# A nanobody against an archaeal thioredoxin

The target is a probable thioredoxin from Euryarchaeota. The nanobody is modelled against a site made mostly of loops, comprising the Cys-Pro-Tyr-Cys motif and the largely nonpolar surface beside it. All structures and outcomes here come from structure prediction, and no binding was measured.

Target sequence: MVVKIEVFTSPTCPYCPMAIEVVDEAKKEFGDKIDVEKIDIMVDREKAIDYGLMAVPAIAINGVVRFVGAPGREELFEAISDEIE

Starting nanobody: QVQLVESGGGLVQAGGSLRLSCAASGFTSDIYTTGWYRQAPGKQRELVAAISSDGDTYYGDSVKGRFTISRGNAKNTVYLQMNSLSVEDTAVYYCARLDLIDDDDSKGFYRMYWGQGTQVTVSS

In silico complex, binder last:
């Protein structure tokens, strides 16, 4: 099964590059087991409303927001691994 | 309690200029970015310009060289000078602000705040 990862960012958000970096590391580690989409939450009003998000960066796993802020590598990888099992 | 209030919108002829203001109140963070997004009918919202608390500026590609963002002396007001306006600049312009909530570790995040919007209409 493919785990869906959505990372919510903004170009003007200083902490957003850190969240993107850890998600990129996850894509390298999990490969085809995950599908990554990067979403500018300040532009995509539908996604902001659907997830009730008022903060960046944030990461949703299979449609559920799991992290607000940039998680550590171990935290993200554990959350993804739990969804794969 | 926190508030972003836009002003300065209106009707202007193509080739003209407008200056938008965004007054911020109730915010206590020293680390933030304030700026402008716009949305034309039927289009997705897009970045126009933003300025950080450190003075770094950001511009959308469609406005580079024509628009200038700045802060007032008291730093609670952000200005957008819009020159060489065209019909394609017609939109609702929203002031937006990102405030840092926790800057002591890598898990900090920015809370998003939006103004109510001000209409800019450029006539041909």
């Amino acid at each position: 099964m493919v785990v869906k990862i959505e990372v919510f960012t903004s170009p003007t958000c200083p902490y957003c590059p850190m969240a993107i970096e850890v998600v990129d590391e996850a894509k390298k580690e999990f490969g085809d087991k995950i599908d990554v989409e990067k979403i500018d939450i300040m532009v995509d009003r539908e996604k902001a409303i659907d997830y009730g998000l008022m903060a960046v960066p944030a990461i949703a796993i299979n449609g559920v927001v799991r992290f607000v802020g940039a998680p550590g590598r171990e935290e993200l990888f554990e959350a993804i691994s739990d969804e794969i099992e | 309690q926190v508030q972003l209030v836009e002003s300065g919108g209106g009707l202007v002829q193509a080739g003209g200029s407008l200056r938008l203001s965004c007054a911020a109140s109730g915010f206590t963070s020293d680390i933030y970015t304030t700026g402008w997004y716009r949305q034309a009918p039927g289009k997705q919202r897009e970045l126009v310009a933003a300025i950080s608390s450190d003075g770094d500026t950001y511009y959308g590609d469609s406005v580079k060289g024509r628009f200038t963002i700045s802060r007032g002396n008291a730093k609670n007001t952000v200005y957008l000078q819009m020159n060489s306006l065209s019909v394609e600049d017609t939109a609702v312009y929203y002031c937006a602000r990102l405030d840092l909530i926790d800057d002591d570790d890598s898990k900090g995040f920015y809370r998003m705040y939006w103004g109510q919007g001000t209409q800019v209409t450029v006539s041909s």

Residues are numbered sequentially along each chain, without an antibody numbering scheme. On the target, the site includes the motif region from Ser10 to Tyr15, a patch around Met42, the loop from Leu53 to Pro57, and the stretch from Val68 to Ala70.

The binder's CDR3 forms backbone-to-backbone hydrogen bonds from Tyr110 to target Val56 and from Met112 to target Met54. Its framework also takes part, with Tyr37 and Trp114 against target Met42 and Leu47 against target Thr12. Each design is made from, and compared with, the working design, meaning the best one so far.

## CDR2 and CDR3 across the site

A50F puts a phenyl ring in CDR2, where the binder's Ala50 only grazes target Thr12. Predicted binding is greatly reduced. No reliable pose emerges, so any reason is an inference, but there may be too little room for a large side chain.

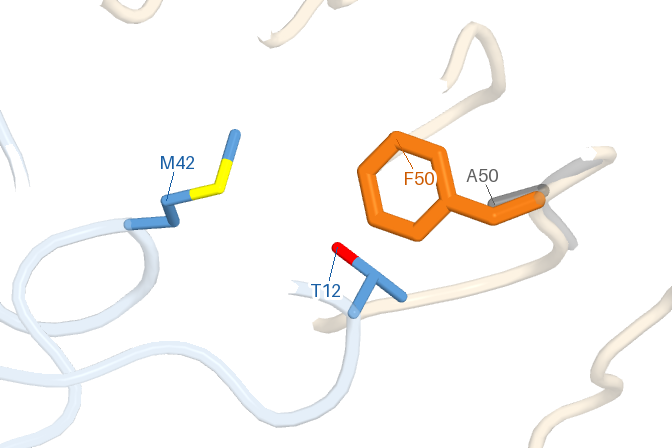
A50F is overlaid on the earlier design's pose near target Thr12 and Met42, with the old side chain gray, the new one orange and target residues blue. Only one of the repeated predictions is pictured each time, with dashes for its possible hydrogen bonds; the text follows the consensus of the predictions, so the two can differ.

K107P replaces a CDR3 lysine that forms a salt bridge with target Glu75. This design is predicted to bind more tightly and becomes the working design. Pro107 rests against target Gly69, while the salt bridge disappears and binder Met112 loses its packing with target Ala55. Proline may stiffen the loop and fit the flat surface a glycine offers, outweighing the lost charge pair.

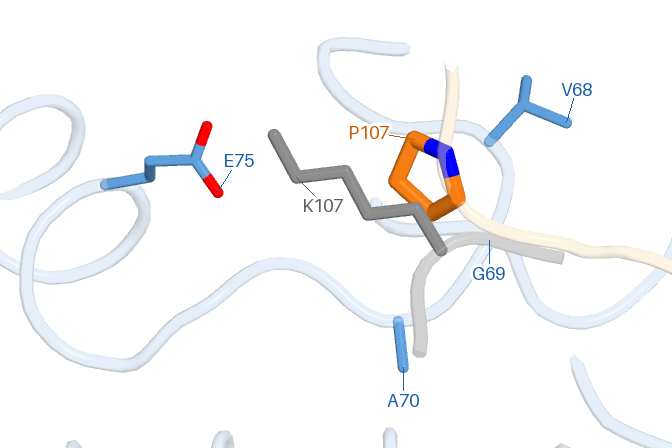
K107P is shown with target Val68, Gly69, Ala70 and Glu75.

I101L+P107K+F109L alters CDR3 at Ile101, which has no lasting target contact, Pro107, which lies on target Gly69, and Phe109, which covers target Ala55 and Val68. The predicted effect is negative. Leu101 stays uninvolved, Lys107 just reaches target Ala70, and Leu109 meets target Ala55, Val56 and Val68. Undoing the proline plausibly contributes, though the substitutions cannot be separated.

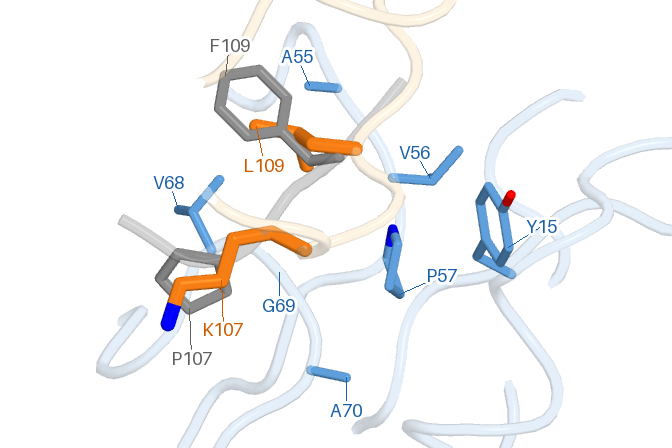
F109L and P107K appear with target residues including Ala55, Val56, Val68 and Ala70.

In L98Y+G108Q+R111N, the best-engaged residue replaced is binder Leu98, which sits against target Cys13 and Met42. Binder Gly108 skims target Tyr15, Gly69 and Ala70, and binder Arg111 skims target Met54 and Ala55. The combination is predicted to be very damaging. The nanobody cannot be placed with confidence; crowding by the tyrosine or glutamine is one possible cause.

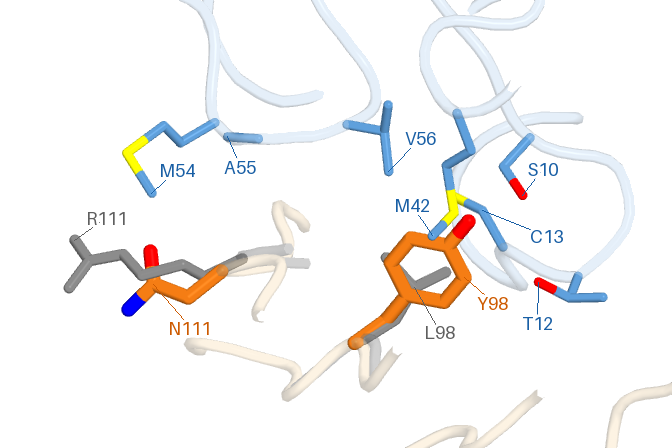
L98Y and R111N are overlaid on the earlier design's pose near target Cys13, Met42, Met54 and Ala55.

T33H+G108W+F109M changes CDR1's Thr33, in slight contact with target Thr12, along with the lightly engaged Gly108 and the Phe109 ring that covers target Ala55 and Val68. The design is predicted to bind far more weakly. It yields no dependable pose. Tryptophan in place of glycine could disturb the loop, but the other substitutions may matter as much.

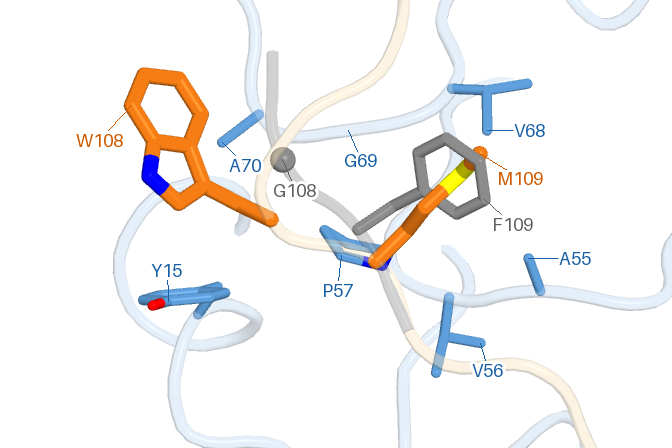
F109M and G108W are shown with target residues including Tyr15, Ala55, Val68 and Gly69.

## CDR3 side chains facing Cys13, Tyr15 and Val68 of the target

L98I swaps the binder leucine lying against target Cys13 and Met42 for its isomer. This is predicted to impair binding severely, and no trustworthy pose remains. Size and hydrophobicity hardly change, which points to shape: isoleucine branches next to the backbone and may not fit where leucine does.

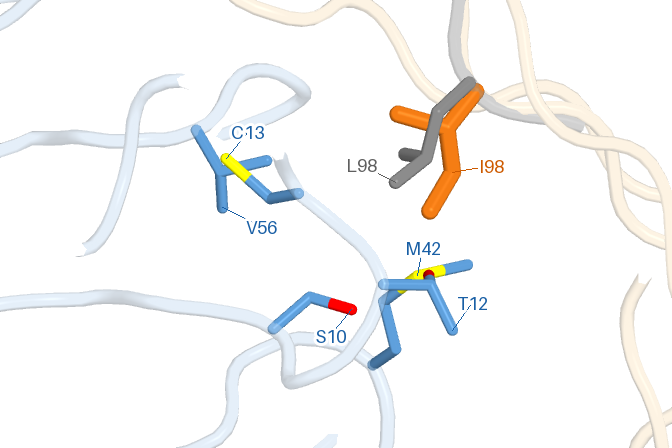
L98I is overlaid on the earlier design's pose beside target Thr12, Cys13, Met42 and Val56.

L100D introduces a carboxylate where binder Leu100 leans on target Tyr15. Predicted binding is reduced. Asp100 still lies against the tyrosine and adds a hydrogen bond to it, but binder Leu98 loses its packing with target Cys13. The new bond apparently does not repay that loss or the cost of partly removing water from a charge.

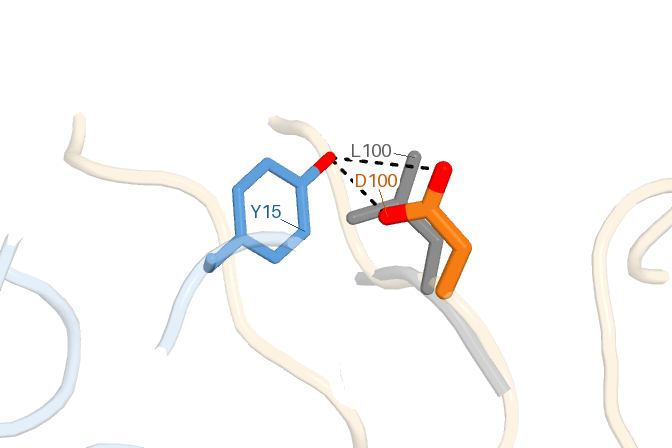
L100D is shown beside target Tyr15.

F109H puts a smaller, more polar ring in place of the binder phenylalanine spanning target Ala55 and Val68. The design is predicted to bind more weakly. His109 keeps only the Val68 contact, suggesting that imidazole is a poorer match for this nonpolar patch.

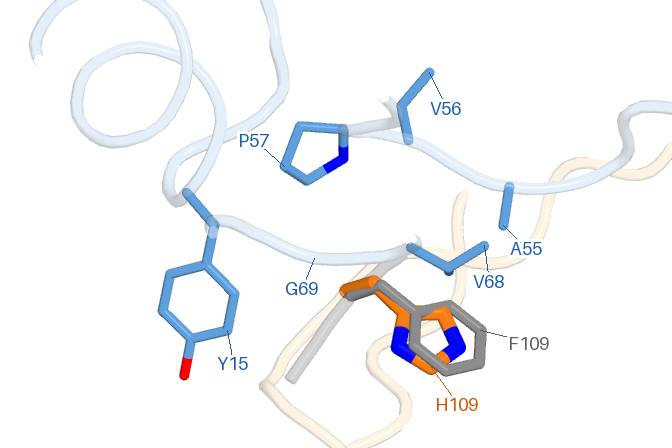
F109H appears with target residues including Ala55, Val56 and Val68.

L100N+P107R+F109T places polar residues at binder positions that touch, respectively, target Tyr15, Gly69, and the Ala55 and Val68 patch. Predicted binding is essentially unchanged, and the working design still carries K107P alone. Asn100 has no persistent contact, and Arg107 and Thr109 only brush the target. Elsewhere, binder Thr33 gains a hydrogen bond to the backbone of target Thr12, and binder Tyr110 gains packing with target Cys13. These gains may offset the losses.

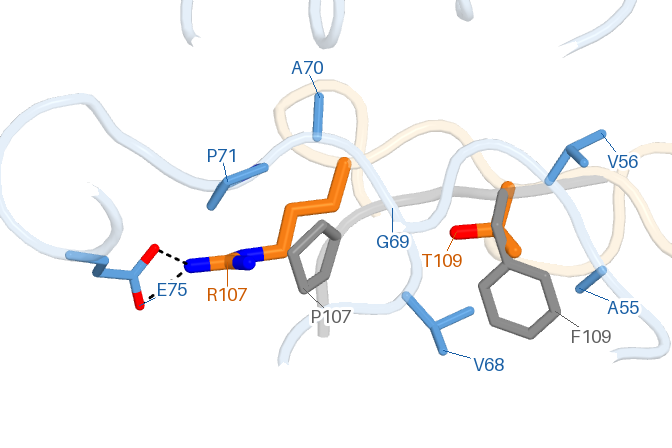
F109T and P107R are shown with target residues including Ala55, Val68, Gly69 and Ala70.

## CDR1 and CDR2 around target Thr12

A50K gives a long, charged side chain to the binder position where alanine lightly meets target Thr12. The predicted effect is strongly negative, with no credible pose. Lysine and phenylalanine differ in chemistry yet fare alike here, so limited space is the simplest inference.

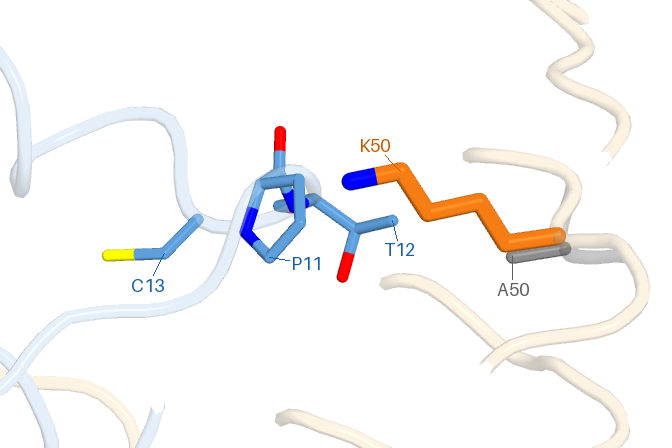
A50K is overlaid on the earlier design's pose near target Pro11, Thr12 and Cys13.

T33N exchanges the CDR1 threonine at the edge of target Thr12 for another small polar residue. It is predicted to be highly damaging. There is no reliable pose to explain this, though threonine's branched shape or its methyl group may supply something asparagine cannot.

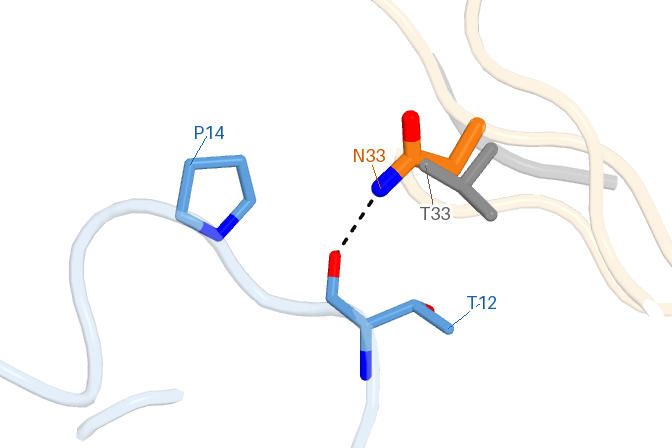
T33N is shown with target Thr12 and Pro14.

Y58E replaces the CDR2 tyrosine that lies against target Thr12 with glutamate. This design is predicted to bind much more weakly, and its placement is uncertain. A flexible, charged side chain probably cannot replace the broad surface of an aromatic ring.

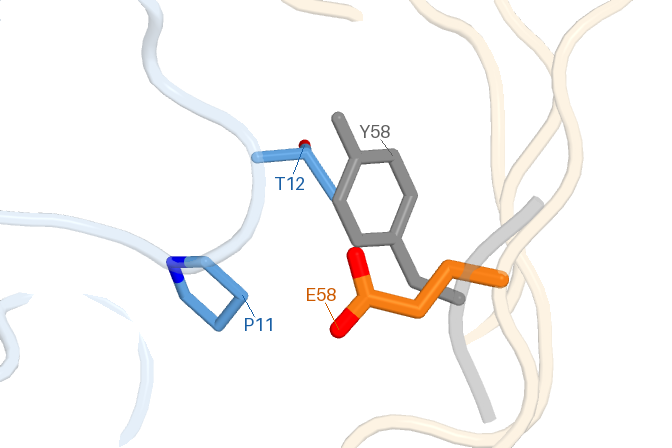
Y58E appears beside target Pro11 and Thr12.

## CDR3 along target Met54 and Ala55

F109Y adds a hydroxyl to the binder ring over target Ala55 and Val68. The substitution is predicted to be tolerated, with binding about the same, and is not carried forward. Tyr109 makes the same contacts, so the hydroxyl seems neither to find a partner nor to get in the way.

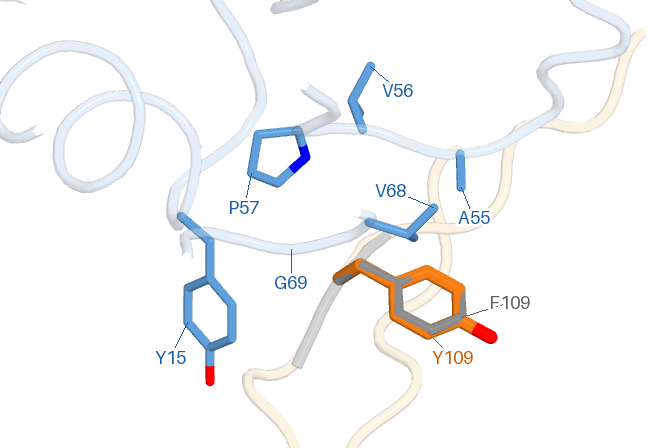
F109Y is shown with target residues including Ala55, Pro57 and Val68.

M112Y changes the binder methionine that touches target Ile41 and Met54 and pairs with the Met54 backbone. Predicted binding is improved, and M112Y joins K107P in the working design. Tyr112 preserves those interactions, extends its packing to target Met42, Leu53 and Ala55, and forms a hydrogen bond to the Leu53 backbone. The ring likely fills this nonpolar region more completely while bringing its hydroxyl to a polar partner.

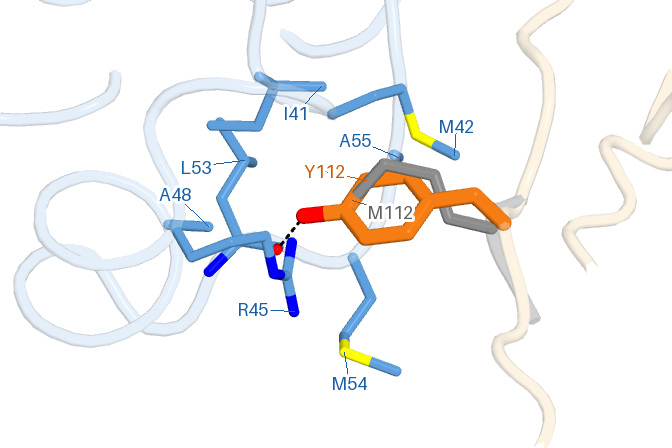
M112Y appears among target Ile41, Met42, Leu53, Met54 and Ala55.

P107K+G108S+Y112F replaces the binder proline on target Gly69, the glycine that skims target Tyr15, Gly69 and Ala70, and the tyrosine bonded to target Leu53. Together they are predicted to impair binding. Lys107 recovers the salt bridge with target Glu75 and meets target Pro71, while Ser108 lies against target Tyr15. Phe112 keeps the tyrosine's packing and reaches target Val56, but lacks the Leu53 hydrogen bond. Losing that bond, the proline or glycine's backbone freedom could each outweigh the added contacts.

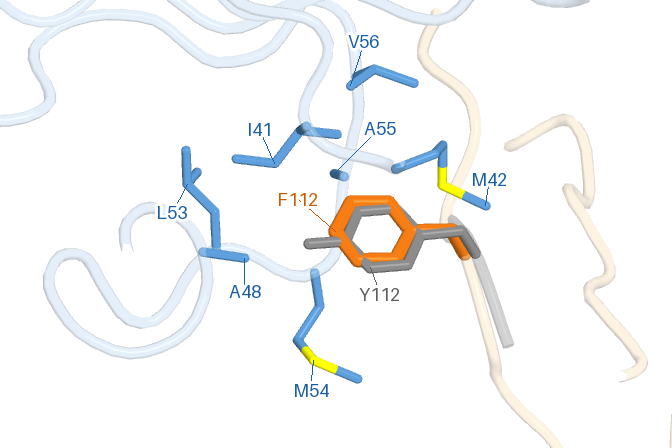
Y112F is shown with target residues including Ile41, Leu53, Met54 and Val56.

## The target's Thr12 to Tyr15 segment

T33V substitutes a methyl group for the hydroxyl of binder Thr33, which only brushes target Thr12. This is predicted to be advantageous and enters the working design. Val33 settles against target Pro14, and binder Leu47 and Ala50 gain packing with target Thr12 relative to the previous working design. Set beside the asparagine and histidine designs, this suggests that the position suits a compact, branched side chain, preferably a nonpolar one.

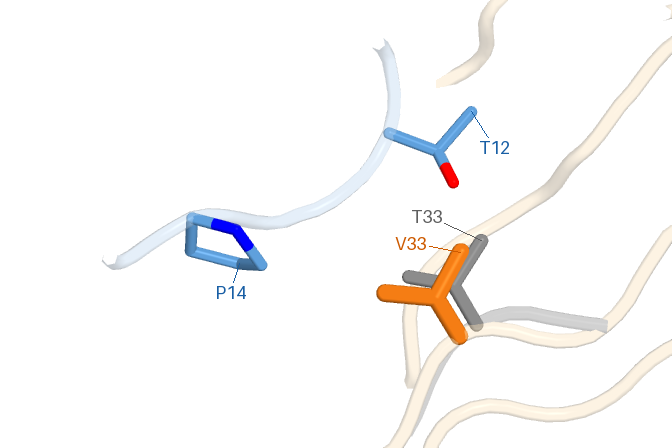
T33V appears with target Thr12 and Pro14.

Y58W+I101V+D102E enlarges the binder ring on target Thr12, shortens the noncontacting Ile101, and lengthens Asp102, which scarcely reaches target Tyr15. The predicted effect is positive, and all three substitutions are kept. Trp58 stays against Thr12, Val101 remains without a steady contact, and Glu102 forms a hydrogen bond to Tyr15. The broader ring and glutamate's longer reach are both plausible contributors, but neither is tested alone.

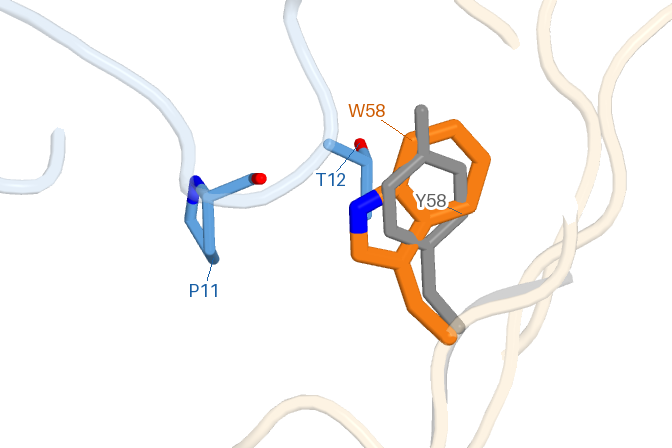
Y58W is shown beside target Pro11 and Thr12.

L98G removes the binder side chain that contacts target Cys13 and Met42. The design is predicted to bind more weakly, so Leu98 stays. Gly98 makes no sustained contact, and binder Val33 loses its packing with target Pro14. The penalty is less drastic than that of isoleucine, hinting that a gap is easier to accommodate than a misfit, although the two start from different working designs.

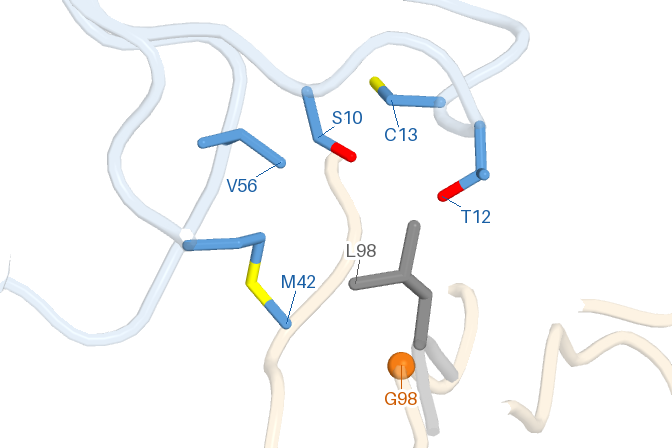
L98G appears with target Ser10, Thr12, Cys13, Met42 and Val56.

## The interface as a whole

The best design is T33V+Y58W+I101V+D102E+K107P+M112Y. It is predicted to bind far more tightly than the starting nanobody, and its interface is modelled with confidence.

Final sequence: QVQLVESGGGLVQAGGSLRLSCAASGFTSDIYVTGWYRQAPGKQRELVAAISSDGDTWYGDSVKGRFTISRGNAKNTVYLQMNSLSVEDTAVYYCARLDLVEDDDSPGFYRYYWGQGTQVTVSS

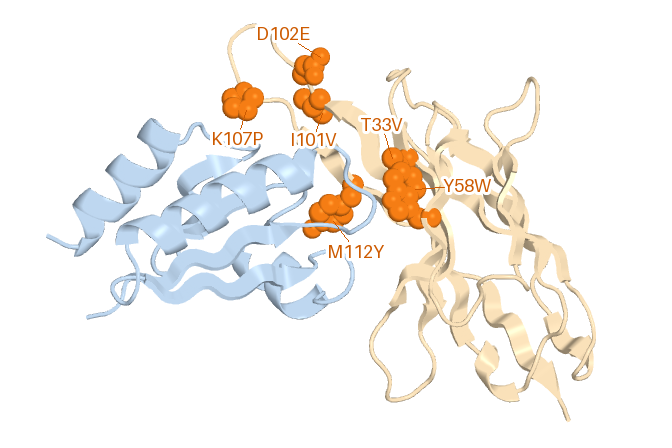
The whole final complex is shown with the target pale blue, the binder pale orange and side chains that differ from the start as orange spheres.

The predictions favor closely fitted nonpolar side chains around a CDR3 that pairs with the backbone of target Met54 and Val56. At binder position 112 they favor tyrosine, which combines broad packing with a hydrogen bond to target Leu53. Leucine is preferred at 98, and proline over lysine at 107. Phenylalanine and tyrosine serve about equally at 109, and leucine suits 100, although one combination of polar residues at 100, 107 and 109 is tolerated. Binder Tyr37, Tyr110 and Trp114 contact the target in both the starting and final models but are never varied.

Around target Thr12 and Pro14, the predictions favor a binder with valine at 33, a small residue at 50 and an aromatic ring at 58. Glutamate at 102 can reach target Tyr15, though its separate value is unknown. They argue against bulk at binder position 50, asparagine at 33, isoleucine or glycine at 98, histidine at 109, and acidic side chains at 58 or 100.